# Side-chain substitutions in a minibinder against RsfS

The starting design is a 72-residue minibinder directed at ribosomal silencing factor RsfS from an unclassified member of the Planctomycetota.

Target sequence: MTPRQLALLAAEVCDEKKAKEIIVLDVRKITTISDYFIVCSTTNERQARAIAEGMRMRMKELGRREMGVEGIEDARWVLQDFGDIVLHIFHESQREFYDIEGLWADAKQVRWKKASKKS

Starting binder: SPSSSRSLKIRYVAVFLAHKVKMAKERKGLSEEEVEKLMEKFAKKYVKMFEGVSEEEFYEAIKEAFEEMEKQ

Here is the predicted structure of the unmutated complex.
Amino acid sequence: MTPRQLALLAAEVCDEKKAKEIIVLDVRKITTISDYFIVCSTTNERQARAIAEGMRMRMKELGRREMGVEGIEDARWVLQDFGDIVLHIFHESQREFYDIEGLWADAKQVRWKKASKKS
Amino acid sequence: SPSSSRSLKIRYVAVFLAHKVKMAKERKGLSEEEVEKLMEKFAKKYVKMFEGVSEEEFYEAIKEAFEEMEKQ
Repeated sequence: MTPRQLALLAAEVCDEKKAKEIIVLDVRKITTISDYFIVCSTTNERQARAIAEGMRMRMKELGRREMGVEGIEDARWVLQDFGDIVLHIFHESQREFYDIEGLWADAKQVRWKKASKKS
Repeated sequence: SPSSSRSLKIRYVAVFLAHKVKMAKERKGLSEEEVEKLMEKFAKKYVKMFEGVSEEEFYEAIKEAFEEMEKQ
């Protein structure tokens, strides 16, 4: 599975857990330490932990280790580092406060969502 | 050097900010002093993303990432 395919999988995990504002960022032209970031917003800590655990289990099934995790305890900003991809889970109140869109504006967004029958 | 003990959050944000500094330097022909001022501005703006991290510590993270990029 390529890093791009892993990033799309991460976005699907976020979507299955009803995360909002899910974006996939191609960071390969910005840094060599990872290929893609996946960013999403949550409304509570339980949702954030469910996404992180779901992602850890999916990556374990693929033989991919979790290289680091930060912020899981209070879940306001969870960072899960899998090497090729990094998942960022923000409580929705933090996303605007930190100007996340401005911070990562240089990265190209990757289309990840399949066409919906209703939209 | 304390750079190897920094949190992943700091490292990944610092890399993005260093990239912005690199692009600005290349596009506008910034002097070394102007580059340093831009890194200071970014450290001040984004340090609030981290608990228990000083502007100076975050500035050093940005500077280290920028210097690594310049070795390319």

All structures and changes in binding described here are computed, not measured.

The binder's first helix supplies most of the interface. Its L8 and K9 form backbone hydrogen bonds with target E70, Y12 hydrogen-bonds to target D81, and F16 sits among hydrophobic target residues including I30, F37 and W104. Further along, binder K20 pairs with target D106. The second helix lays M49 against target W77, Y98 and L103.

Each mutant is compared with its parent, the best design up to that point.

## F50→Y

Predicted affinity decreases following F50→Y. In a binder loop, the tyrosine keeps the contact with target W77 and adds Y98. Elsewhere, however, binder F16 leaves target A107, K20 loses its hydrogen bond to the target's L103 backbone, and K45 loses its salt bridge to target D99. Accommodating the hydroxyl may unsettle the wider interface.

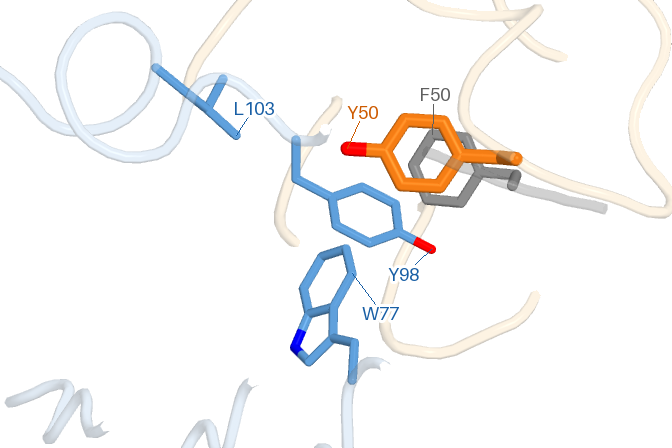
F50→Y beside target W77, Y98 and L103, with the old side chain gray, the new one orange and target residues blue. Throughout, dashed lines are the polar contacts of just the one model drawn; the text goes by what most predictions agree on, which may be fewer bonds.

## M49→V

Carrying M49→V, the design is predicted to bind more weakly than its parent. Methionine spans target W77, Y98 and L103, whereas valine reaches only Y98. Binder K20, K45 and Y46 also lose contacts. The small, branched side chain seems too short for this surface.

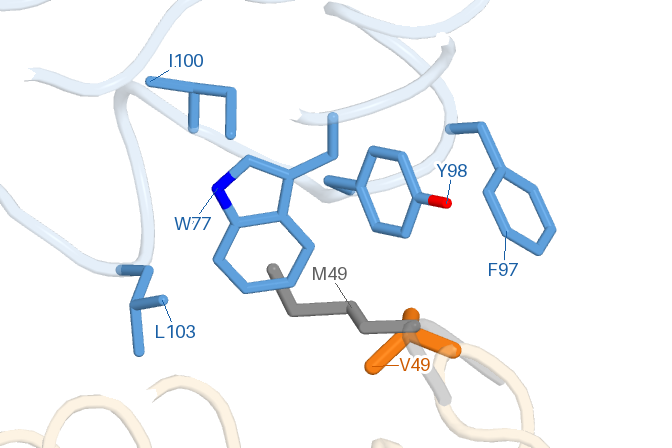
M49→V with target W77, F97, Y98 and L103.

## H19→R

H19→R is classed as affinity-reducing in the prediction. Both side chains rest on target I30 from the first helix, and binder V15 now joins them, but binder K48 loses its hydrogen bond to the target's F97 backbone. The local contacts offer no clear explanation.

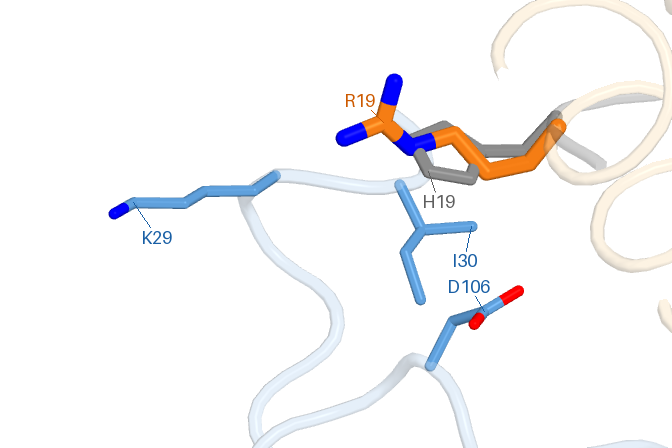
H19→R near target K29, I30 and D106.

## K20→H

Against the parent, K20→H gives far weaker predicted binding. The lysine lies against target L103, hydrogen-bonds to the G102 and L103 backbone, and forms a salt bridge with D106. The mutant cannot be placed reliably on the target. Histidine, shorter and mostly uncharged, probably cannot supply these interactions.

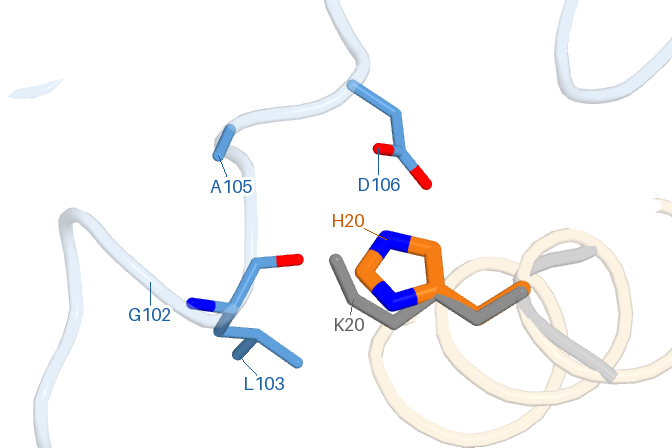
K20→H laid onto the parent's pose, with target G102, L103, A105 and D106.

## H19→V

Next to the parent, the H19→V mutant is expected to bind worse. Valine still touches target I30 and no other contact changes, so the interface leaves the result unexplained. Valine's low helix propensity may contribute.

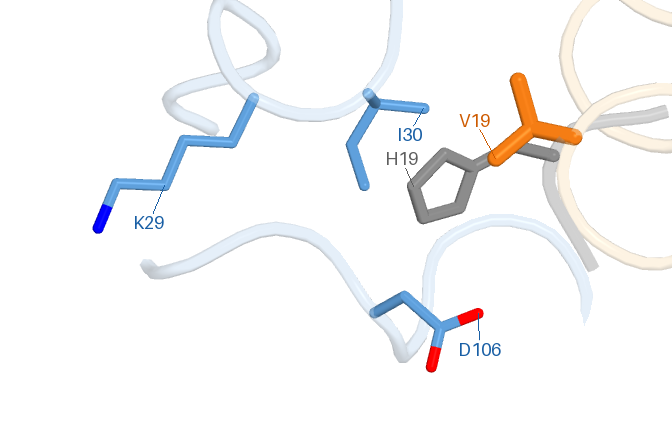
H19→V beside target K29, I30 and D106.

## K20→I

Computed affinity falls sharply following K20→I, and again no dependable binding geometry emerges. Isoleucine offers hydrocarbon but no side-chain donor for the target backbone and no charge for target D106. This suggests that lysine's ammonium tip is important.

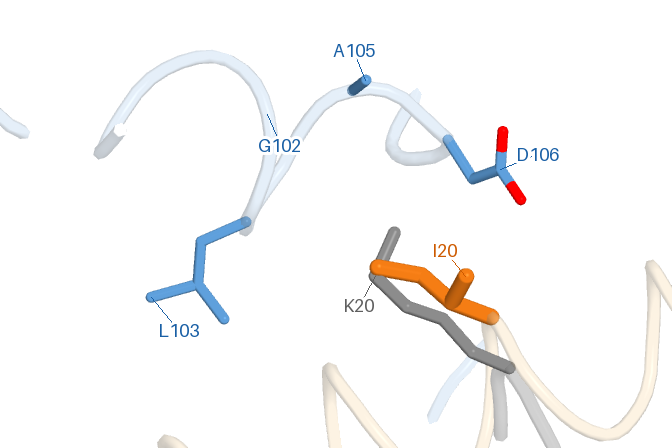
K20→I with target G102, L103, A105 and D106.

## M49→F

With M49→F, the design is predicted to be a stronger binder than its parent. The ring lies against target F97 and Y98, giving up W77 and L103. Binder K45 loses its salt bridge, K48 its hydrogen bond and F50 its packing against target W77. Favorable contact among the aromatic rings plausibly outweighs these losses. This mutant becomes the parent.

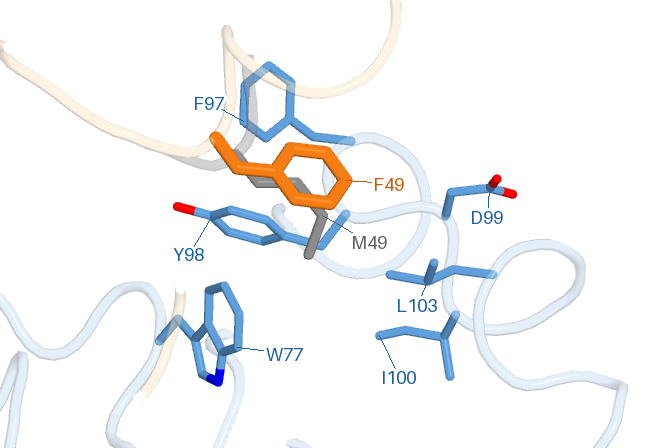
M49→F among target W77, F97, Y98 and L103.

## F16→M

The prediction classes F16→M as affinity-enhancing. Methionine retains target I30, F37, L103 and W104 while releasing V27 and A107, and binder Y12 gains packing against target D81. A flexible chain may fit this hydrophobic patch with less strain than a rigid ring. The substitution is carried forward alongside M49→F.

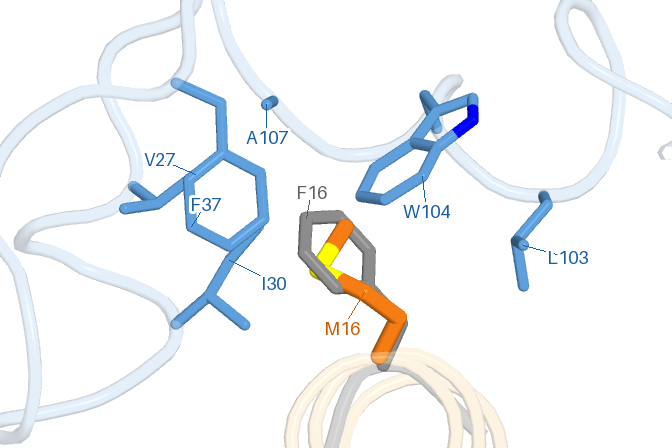
F16→M among target V27, I30, F37, L103, W104 and A107.

## F49→M

Compared with the parent, the reversion F49→M is weaker in predicted binding. Methionine regains target W77 and L103 but leaves F97. Binder F50 returns to target W77, while binder M16 loses target L103. The apparent advantage of a ring at position 49 thus persists with M16 present, and F49 stays.

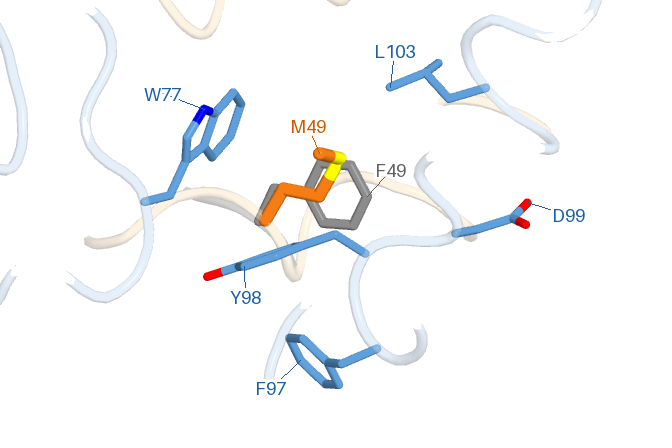
F49→M with target W77, F97, Y98 and L103.

## F50→L

The F50→L mutant is modelled as binding worse than the parent. Either side chain only grazes target W77, so direct packing explains little. Binder E51 now lies near target D74, and repulsion between these carboxylates may contribute.

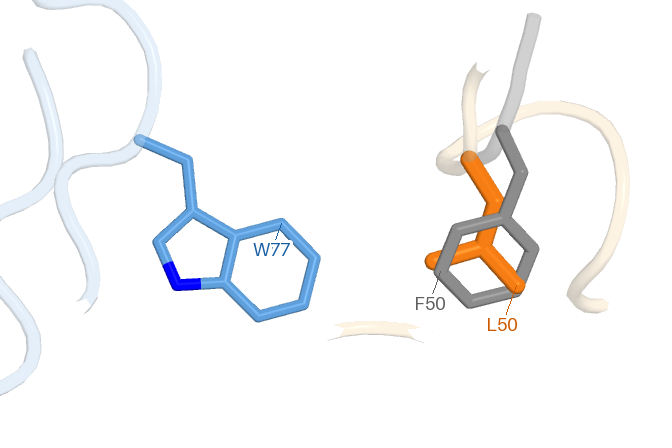
F50→L beside target W77.

## H19→Y

Predicted affinity is essentially maintained following H19→Y. In this parent, histidine contacts target I30 and D106 and hydrogen-bonds to the latter. Tyrosine keeps both contacts without the bond, suggesting that a flat ring is sufficient here. The parent retains H19.

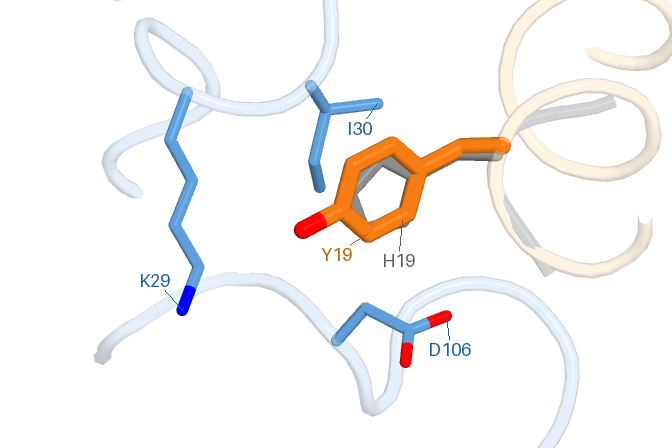
H19→Y near target K29, I30 and D106.

## K9→W

Bearing K9→W, the design is expected to bind far more weakly than its parent. Tryptophan preserves packing against target E70, W77 and L79 and the hydrogen bond to the W77 backbone. It adds target G71, and binder Y12 gains target L79, but the backbone hydrogen bond from position 9 to target E70 disappears. The bulky indole may disturb the close approach of this end of the helix.

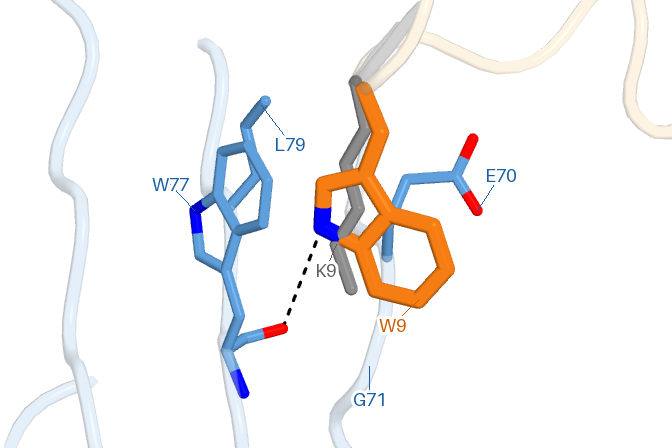
K9→W with target E70, G71, W77 and L79.

## L8→I

L8→I is computed to be roughly affinity-neutral. Isoleucine keeps the packing against target G68, E70 and L79, along with the backbone bond to E70. It also reaches target D81, while binder Y12 loses both its hydrogen bond and its packing there. Gain and loss may cancel, and L8 is kept.

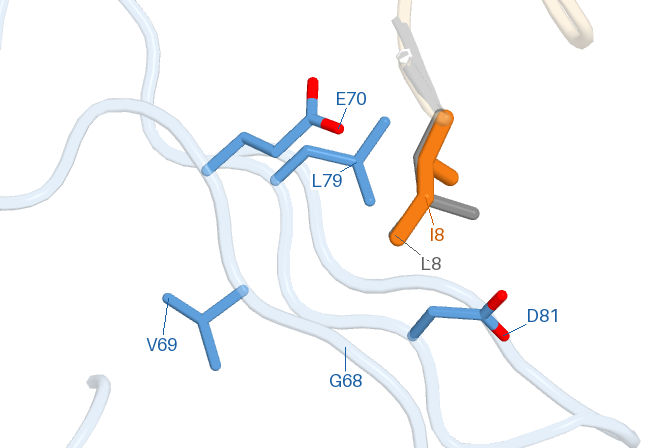
L8→I beside target G68, E70, L79 and D81.

## K20→R

Set against the parent, K20→R is predicted to bind more weakly. Lysine bonds to the target's G102 backbone, rests on L103 and pairs with D106, whereas arginine only brushes all three. Positive charge alone appears insufficient, and the size and shape of the charged group probably matter too.

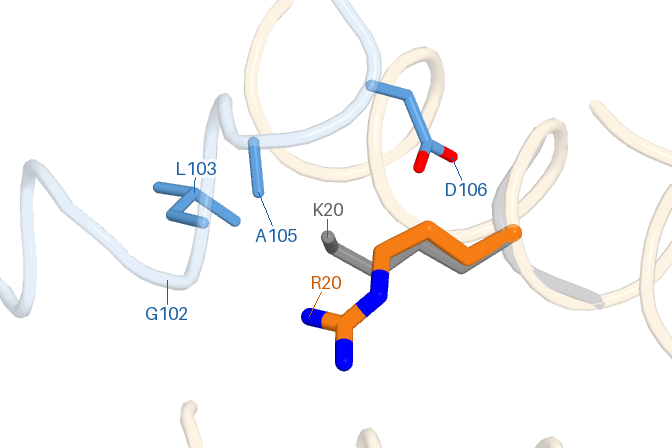
K20→R with target G102, L103, A105 and D106.

## M16→G

The M16→G mutant is predicted to bind about as well as the parent. Packing against target I30, F37, L103 and W104 dwindles to marginal contact with the last two. Binder K20 loses its salt bridge, and binder Y46 its hydrogen bond and packing with target D99. New contacts from binder V15 to target W104 and binder Y12 to target L79 may compensate, though they hardly explain such tolerance. M16 remains.

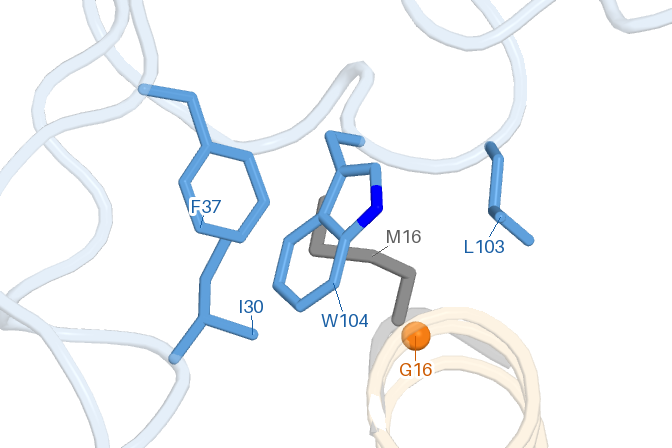
M16→G among target I30, F37, L103 and W104.

## K45→L

Modelled affinity decreases following K45→L. On the second helix, lysine makes only glancing contact with target D99, and leucine has no persistent partner. Longer-range attraction to the aspartate may be lost, but the contacts alone do not settle the cause.

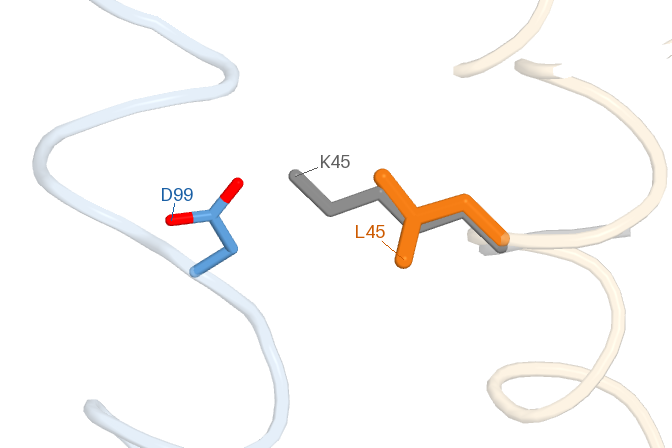
K45→L near target D99.

## The design carrying F16→M and M49→F

The best design overall combines F16→M and M49→F. It is predicted to bind better than the starting design, and its interface is modelled with confidence.

Final binder: SPSSSRSLKIRYVAVMLAHKVKMAKERKGLSEEEVEKLMEKFAKKYVKFFEGVSEEEFYEAIKEAFEEMEKQ

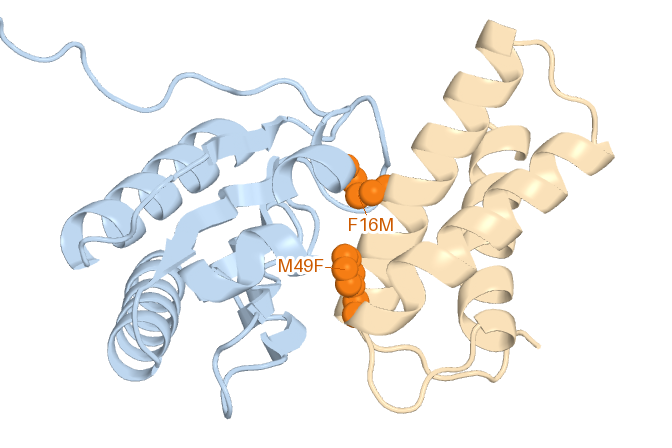
The final complex, with the target pale blue, the binder pale orange and the substituted side chains M16 and F49 as orange spheres.

## What the predictions favor against RsfS

The binder's first helix carries most of the interface. At one end, the predictions favor an aliphatic residue at position 8 and lysine over tryptophan at 9, with both backbone bonds to target E70 intact. At the other, they favor lysine at 20, facing target G102, L103 and D106. Arginine is a poorer choice there, and histidine and isoleucine are far poorer.

Between these ends, binder Y12 meets target I33, F37, D81 and V86. Position 16 does better with methionine than phenylalanine, although the tolerance of glycine suggests that filling this site is not essential. Position 19 appears to suit a ring, histidine or tyrosine, over arginine or valine.

On the second helix and adjoining loop, the predictions favor phenylalanine at 49 against target F97 and Y98, lysine over leucine at 45, and phenylalanine over tyrosine or leucine at 50. Positions 45 and 50 scarcely contact the target in the final design, yet the substitutions tried there lower predicted affinity, so neither should be treated as free to vary.